The target is a PAS domain-containing protein from Nisaea sp.

Target sequence: MPMDISNLRSDEAQWFLKFYRSQLSAGSAVPSKEALMPEVLMPVLSTIFIVEAPPQGFFFRLFGTKIADIIGREHSKRFMHEVLEESDFNHVNTMLTRCLAEPIVIATTERVVYSKQEWSQIEVIRCPFADAEGVPRYVAGTLSRVSTEHCTGISATTDRQTTWFERDDAPRVVIPLGAI

Starting binder sequence: ETPYQRFFREVRPYLKEPIRKARERYGEDLSEEDALLAIFSSEEAQKWIRDVLEGRAKPHPLPRDLQ

In silico complex, binder last:
């Protein structure tokens, strides 16, 4: 049995996973980047990101304005190494690399800390997409706030949770769902 | 045709200048599809799209934020 979409906490992530599944064809590794059409993505575009993996490093092609508001930074049309400090870079680099290499869908719950007493809990889904030659070169998904809380002294590392999806059919692409 | 596809077809004739501005900002080789993703990725654009689809706004003239 595939993991249930209801395991995702945000409406946007649930929508995006449903969209992603609708783009998979029997026997296909990952959907084409061409599936990321504006008229299709319009319902959730402000929460969408699209990352490209050129040889120079991961590049943020699209970074919706709601994401920018949540994290306090605009990353569109910037290389990841230009905009993320080392610890964030290492985390995101690992997630994007796995997403493309295995390939797999990755869902995480993370925190954005604004102060000692205020943070948002966010949900991020990352889905791999292929270039014209069928090679996974793009990661697209959503980033949504799922709660806002005051800090209680809990370590940021205890707030990370990775969820993997796996399709029910037997494709060459495995989209597992699991916790870290 | 979904309501979003119909909306997009109705507004496309008015998007030449927004697309030109997106290409000035992000590169002249930006595809039309990527330009449109950038133009409509804001919460302001998303609200306007919902308003048009629900009959509270017209698909033209484009709101100032998109011009």
């Amino acid at each position: 049995m595939p993991m249930d979409i209801s395991n995702l906490r945000s409406d946007e992530a649930q929508w995006f996973l449903k969209f992603y599944r609708s783009q998979l064809s029997a026997g296909s590794a990952v959907p084409s980047k061409e599936a990321l059409m504006p008229e299709v993505l319009m319902p959730v575009l402000s929460t969408i990101f699209i990352v490209e993996a050129p040889p120079q490093g991961f590049f943020f092609r699209l970074f919706g304005t709601k994401i920018a508001d949540i994290i306090g930074r605009e990353h569109s049309k910037r290389f990841m190494h230009e905009v993320l400090e080392e610890s964030d870079f290492n985390h995101v680099n690992t997630m994007l690399t796995r997403c493309l290499a295995e390939p797999i869908v990755i869902a995480t719950t993370e925190r954005v800390v604004y102060s000692k007493q205020e943070w948002s809990q966010i949900e991020v889904i990352r889905c791999p997409f292929a270039d014209a030659e069928g090679v996974p070169r793009y990661v697209a998904g959503t980033l949504s706030r799922v709660s806002t809380e005051h800090c209680t002294g809990i370590s940021a590392t205890t707030d990370r949770q990775t969820t993997w999806f796996e399709r029910d059919d037997a494709p060459r692409v495995v989209i597992p769902l699991g916790a870290i | 045709e979904t309501p979003y596809q119909r909306f997009f077809r109705e507004v496309r004739p008015y998007l030449k200048e927004p697309i030109r501005k997106a290409r000035e900002r992000y590169g002249e080789d930006l595809s039309e599809e990527d330009a449109l993703l950038a133009i409509f990725s804001s919460e302001e654009a998303q609200k306007w799209i919902r308003d048009v689809l629900e009959g509270r706004a017209k698909p033209h003239p484009l709101p100032r934020d998109l011009q």

All structures here are computed, and so is every judgment that a swap strengthens, weakens or maintains binding.

The first mutant has glutamine in place of the binder's Tyr26 and valine in place of its Leu37, and predicted affinity decreases. Neither it nor the starting design can be placed reliably on the target, so contacts offer no explanation. The starting design remains the reference, the design on which the next mutant is built.

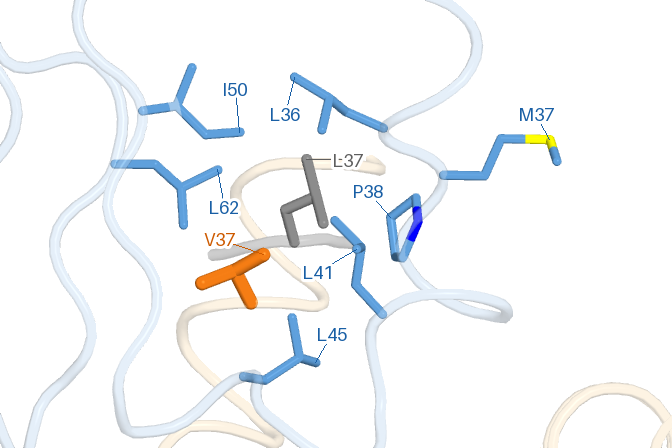
Valine in place of Leu37 near target Pro38, Leu41 and Leu62, with the old side chain gray, the new one orange and target residues blue. Only one of the repeated predictions is pictured each time, with dashes for its possible hydrogen bonds; the text follows the consensus of the predictions, so the two can differ.

Isoleucine in place of Tyr4, with tryptophan in place of Leu30, is predicted to be neutral. The binding mode is still uncertain, so the tie says little about what either binder position tolerates. Neither swap is kept.

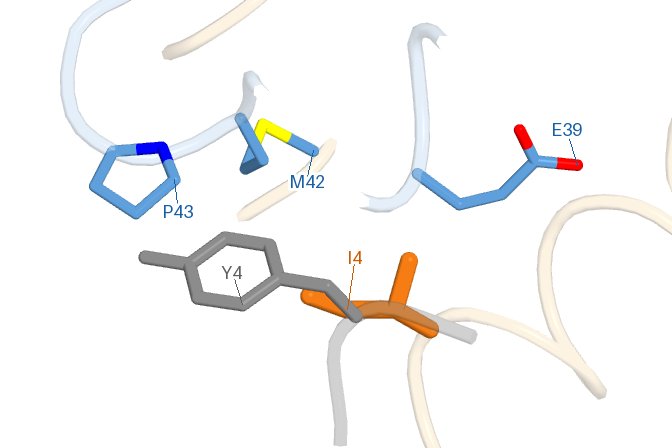
Isoleucine in place of Tyr4, with target Glu39, Met42 and Pro43.

With tyrosine in place of Phe8 and tryptophan in place of Phe40, the mutant is inferior by the score. Both swaps enlarge an aromatic side chain on the binder, but there is no dependable complex in which to judge their fit.

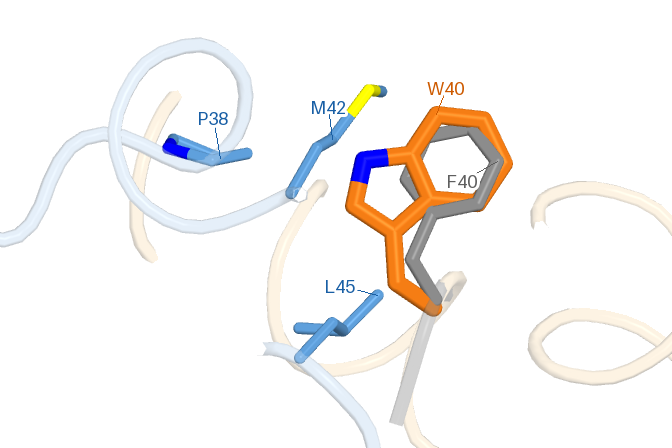
Tryptophan in place of Phe40 near target Pro38, Met42 and Leu45, with the old binder laid onto the new pose.

Asparagine in place of Ser41 is predicted to be beneficial, and this mutant becomes the reference. A well-defined complex now appears. The binder's Asn41, in a loop, rests against target Leu62 and Gly64 and hydrogen-bonds to the backbone of Phe63 and Thr65. An amide reaches farther than a serine hydroxyl and offers both a donor and an acceptor, which probably lets it fasten the binder to this stretch of main chain.

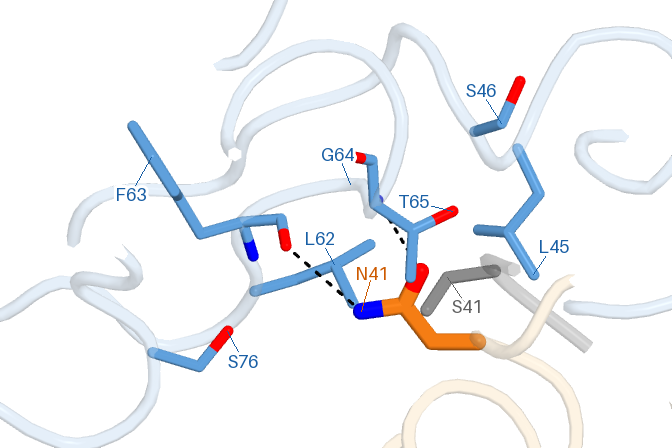
Asparagine in place of Ser41, with target Leu62, Phe63, Gly64 and Thr65.

Tryptophan in place of Phe40, this time alone, sharply decreases predicted affinity. In the reference, Phe40 lies against target Met42 from the binder's second helix; in the mutant, the binder no longer settles in a clear position. The larger indole may not fit the space that a phenyl ring occupies.

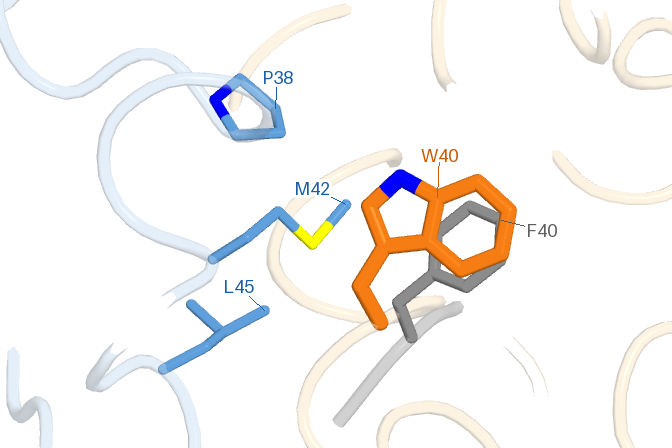
Tryptophan in place of Phe40, with target Pro38, Met42 and Leu45.

A mutant with alanine in place of Leu37 and threonine in place of Phe40 is far inferior by the score. Leu37 had touched target Pro38 and Leu62, and Phe40 had covered Met42, but the mutant's placement is unreliable. Shrinking both side chains plausibly removes too much hydrophobic surface, though their separate costs are unknown.

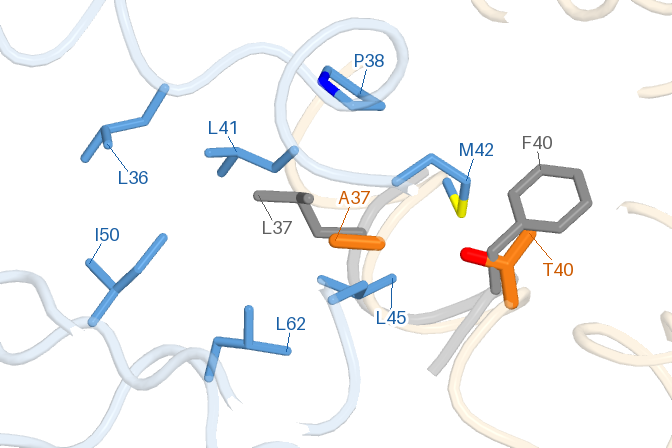
Alanine in place of Leu37 and threonine in place of Phe40, laid onto the earlier pose near target Pro38, Met42 and Leu62.

Tryptophan in place of Phe8 and methionine in place of Leu36 are together predicted to be strongly deleterious. In the reference, Phe8 of the first helix spans target Pro38, Glu39 and Met42, while Leu36 also meets Pro38. The defined binding mode disappears, perhaps because the new side chains fit poorly around that proline.

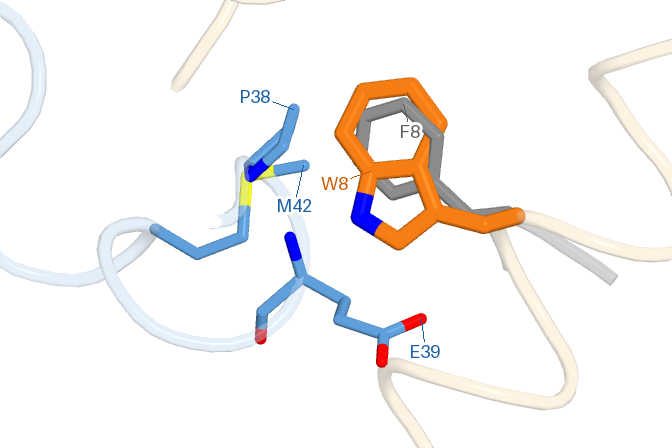
Tryptophan in place of Phe8, with target Pro38, Glu39 and Met42.

Predicted affinity increases with histidine in place of Tyr14, and the swap joins the reference. Neither residue at this position in the first helix touches the target consistently, so the contacts do not explain the gain.

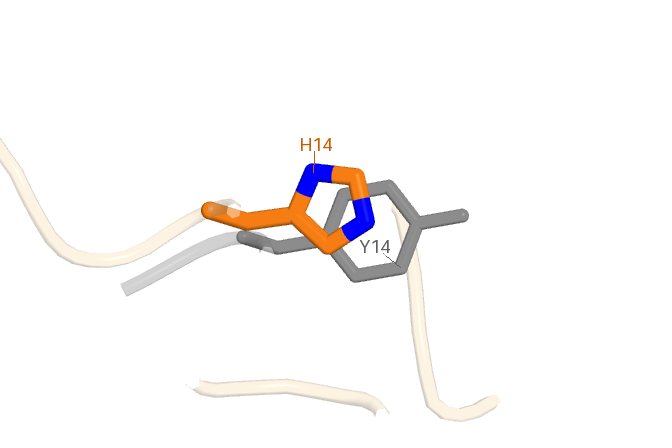
Histidine in place of Tyr14, with no target residue close enough to be drawn.

Phenylalanine in place of Leu30, combined with methionine in place of Ala38, is superior by the score, and both are carried forward. The binder's loop residue Leu30 only grazed target Lys77, whereas Phe30 lies against both Arg61 and Lys77. Met38 reaches target Leu62 from the second helix, where alanine made no lasting contact. Arginine and lysine have long hydrocarbon stems that suit an aromatic neighbor, so either swap could contribute. The binder's Asp29 also ends up near target Glu52, a pairing of like charges.

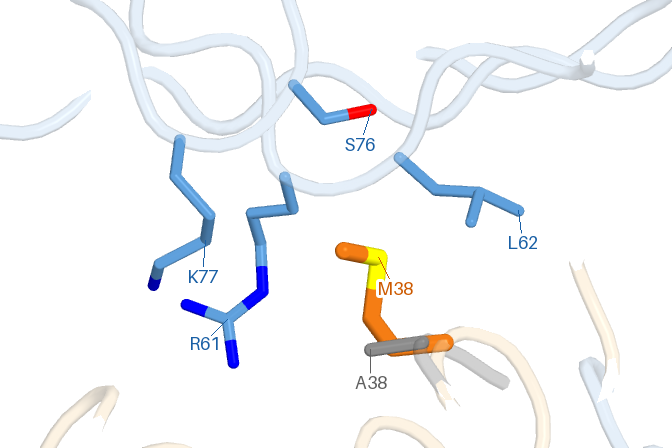
Methionine in place of Ala38, with target Arg61, Leu62, Ser76 and Lys77.

Serine in place of Asp29 and serine in place of Ile49 increase predicted affinity again, giving a new reference. Ser29 keeps the hydrogen bond from the binder's backbone to target Arg61 while removing the negative charge near Glu52. In the third helix, Ser49 only brushes target Met42, which isoleucine had contacted fully. Relief of repulsion is a plausible source of the gain, but the swaps are not tested separately.

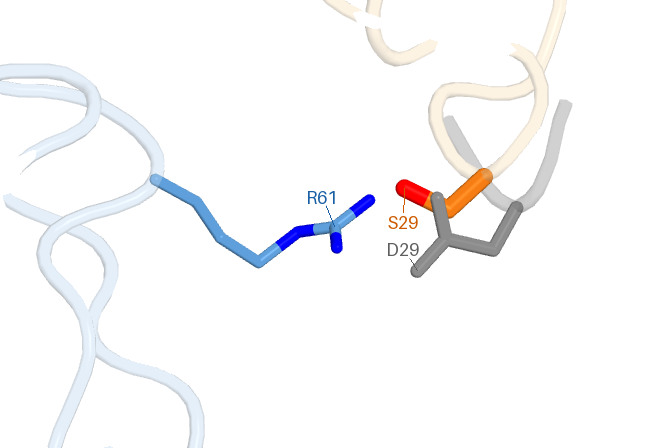
Serine in place of Asp29, with target Arg61.

The mutant with asparagine in place of Gln5 and asparagine in place of Ser42 is predicted to bind far more weakly. The binder's Gln5 had rested on target Glu39, and its Ser42 had made slight contact with Thr65. No trustworthy complex remains. Shorter reach at position 5 or added bulk beside Asn41 could be responsible.

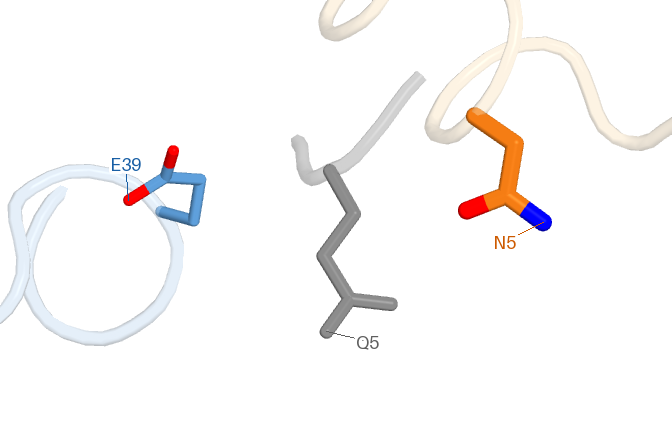
Asparagine in place of Gln5, laid onto the earlier pose beside target Glu39.

Tyrosine in place of both Phe8 and Arg12 brings a large decrease in predicted affinity. The binder's Arg12 had formed a salt bridge with target Glu39, next to the patch covered by Phe8, and the mutant's position is now uncertain. A neutral tyrosine cannot replace that charge pairing, although the hydroxyl added at position 8 may also cost something.

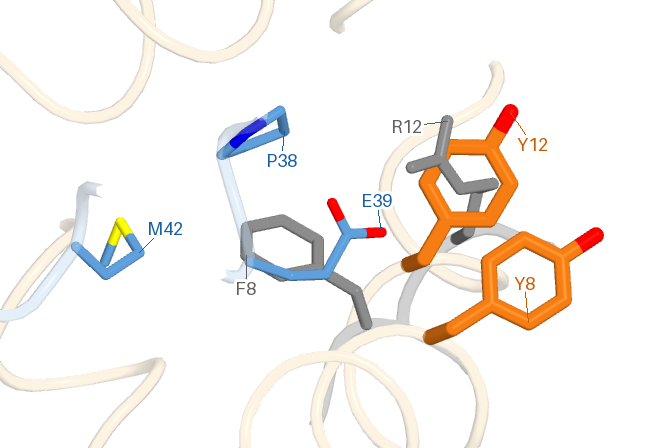
Tyrosine in place of Phe8 and Arg12, laid onto the earlier pose near target Pro38, Glu39 and Met42.

Tyrosine in place of Ser29, with tryptophan in place of Met38, is predicted to be very deleterious. Tyr29 loses the backbone hydrogen bond and scarcely meets target Arg61. Met38 had contacted target Leu62 and Lys77, whereas Trp38 lies against Ser76 and Lys77. The binder's Phe30 also loses its hold on Arg61, suggesting that the added bulk displaces this loop.

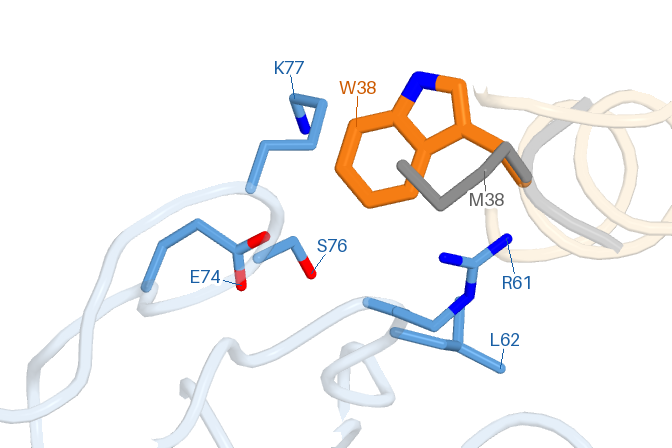
Tryptophan in place of Met38, with target Arg61, Leu62, Ser76 and Lys77.

With methionine in place of Phe30 and isoleucine in place of Leu37, the mutant is much inferior by the score. Met30 gives up target Arg61 and only skims Lys77. Ile37 keeps target Pro38 but trades Leu41 for Leu62. Meanwhile the binder's Asn41 loses its side-chain hydrogen bonds to the backbone of Phe63 and Thr65, instead touching Leu45 and bonding to Thr65 through its own backbone. These modest changes in shape appear to shift the binder enough to disturb its polar anchor.

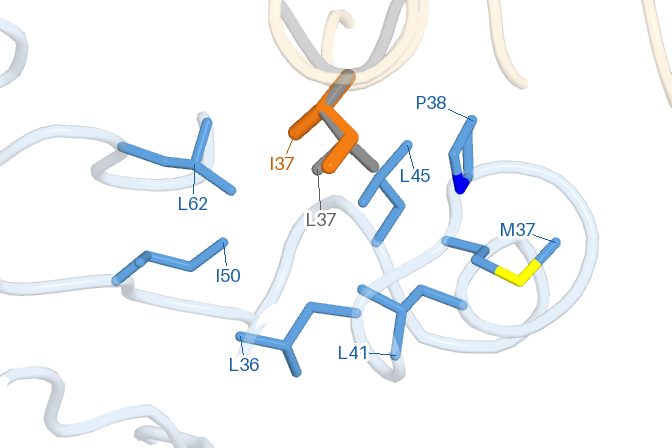
Isoleucine in place of Leu37, with target Pro38, Leu41, Leu45 and Leu62.

Predicted affinity decreases with leucine in place of Glu33 and glutamate in place of Asp34, both in the binder's second helix. Leu33 contacts target Pro38 much as glutamate did. Asp34, however, had formed salt bridges with target Lys33 and Arg61, and Glu34 retains only the bridge to Arg61. The shorter acid may sit better between these positive charges, though an effect of Leu33 cannot be excluded.

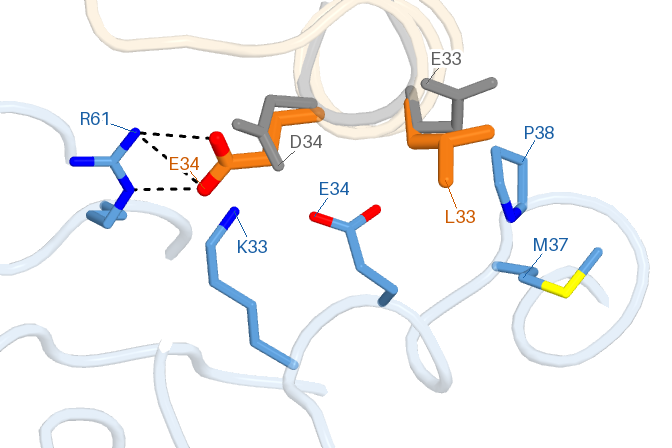
Glutamate in place of Asp34 and leucine in place of Glu33, with target Lys33, Pro38 and Arg61.

Aspartate in place of Leu37 is, on its own, predicted to be severely deleterious. The leucine had nestled against target Pro38 and Leu41, and without it the binder has no convincing placement. A carboxylate would have to shed water here with no compensating charge from those residues, a likely reason for the loss.

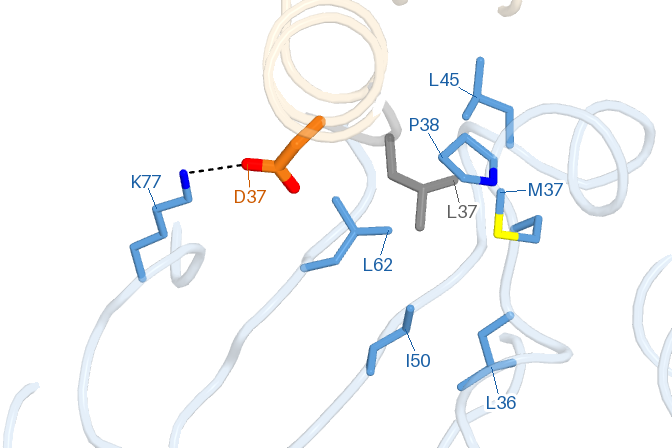
Aspartate in place of Leu37, with target Pro38, Leu45, Ile50 and Leu62.

Asparagine in place of Tyr4, paired with tyrosine in place of Phe8, is far inferior by the score. Tyr4 had lain across target Glu39, Met42 and Pro43, which the small Asn4 hardly reaches. Tyr8 preserves the contacts of phenylalanine with target Pro38, Glu39 and Met42. This points toward the missing ring at position 4, but does not clear Tyr8, since every mutant carrying it is predicted to bind more weakly.

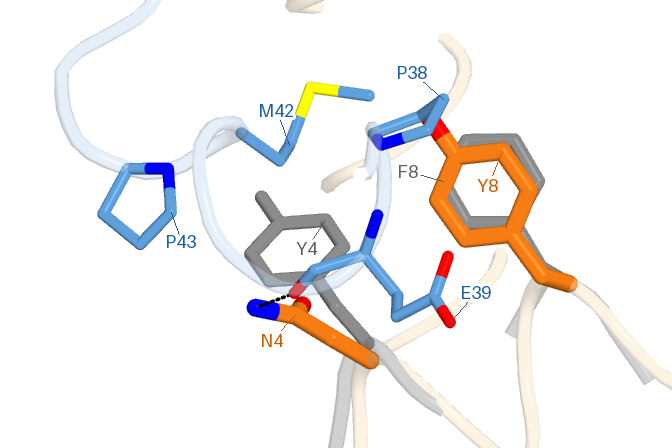
Tyrosine in place of Phe8 and asparagine in place of Tyr4, with target Pro38, Glu39, Met42 and Pro43.

Valine in place of Ala22 and aspartate in place of Glu33 are predicted to be beneficial together, and both are kept. Position 22, in the first helix, makes no regular contact with the target before or after. Asp33 still touches target Pro38, although its charge now lies near that of Glu39. The binder's Leu37 gains contact with target Leu62, which may reflect closer seating, but neither swap can be credited individually.

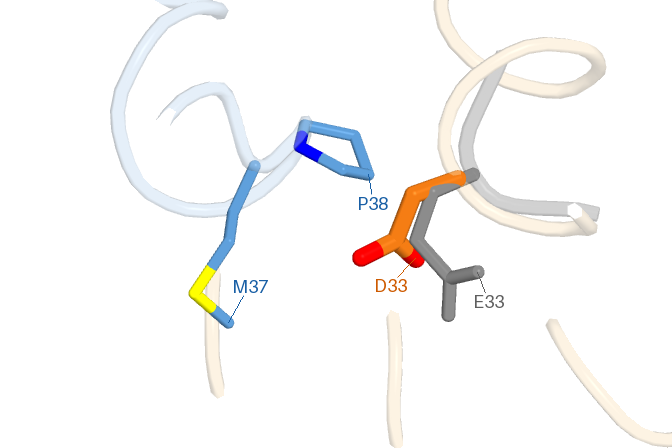
Aspartate in place of Glu33, with target Met37 and Pro38.

This last mutant is the best design overall, far superior to the start by the score and with a confidently modelled interface. It carries His14, Val22, Ser29, Phe30, Asp33, Met38, Asn41 and Ser49.

Final binder sequence: ETPYQRFFREVRPHLKEPIRKVRERYGESFSEDDALLMIFNSEEAQKWSRDVLEGRAKPHPLPRDLQ

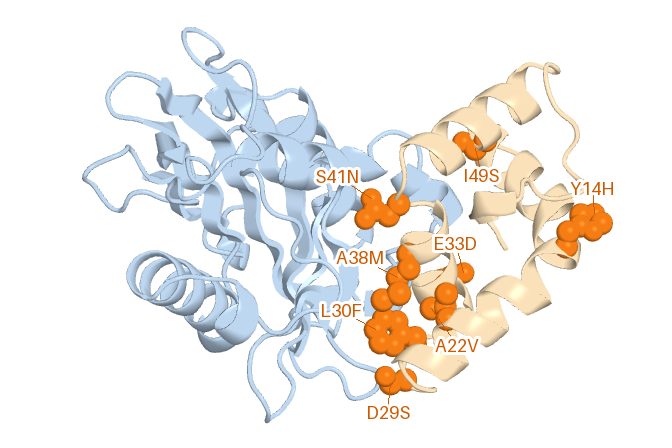
The whole final complex, with the target pale blue, the binder pale orange and side chains that differ from the start as orange spheres.

For this target, the predictions favor hydrophobic cover over the helical patch of Pro38, Leu41, Met42 and Pro43, extending to Leu62. The binder supplies it through aromatic rings at positions 4, 8 and 40 and leucines at 36 and 37. They also favor asparagine at binder position 41, hydrogen-bonding to the backbone of target Phe63 and Thr65.

Around that core, the favored designs pair binder Arg12 with target Glu39, and binder Asp34 with target Lys33 and Arg61. In the final model, binder Phe30 lies against target Arg61, and binder Tyr26 and Met38 against target Lys77. A small neutral residue at position 29 avoids repulsion from target Glu52.

The clearest things to avoid, by prediction, are a negative charge at binder position 37 and tryptophan at 40. Paired swaps also argue, less directly, against enlarging Phe8, shrinking Tyr4, removing the charge of Arg12, lengthening Asp34, reshaping Leu37, or putting bulky aromatics at 29 and 38.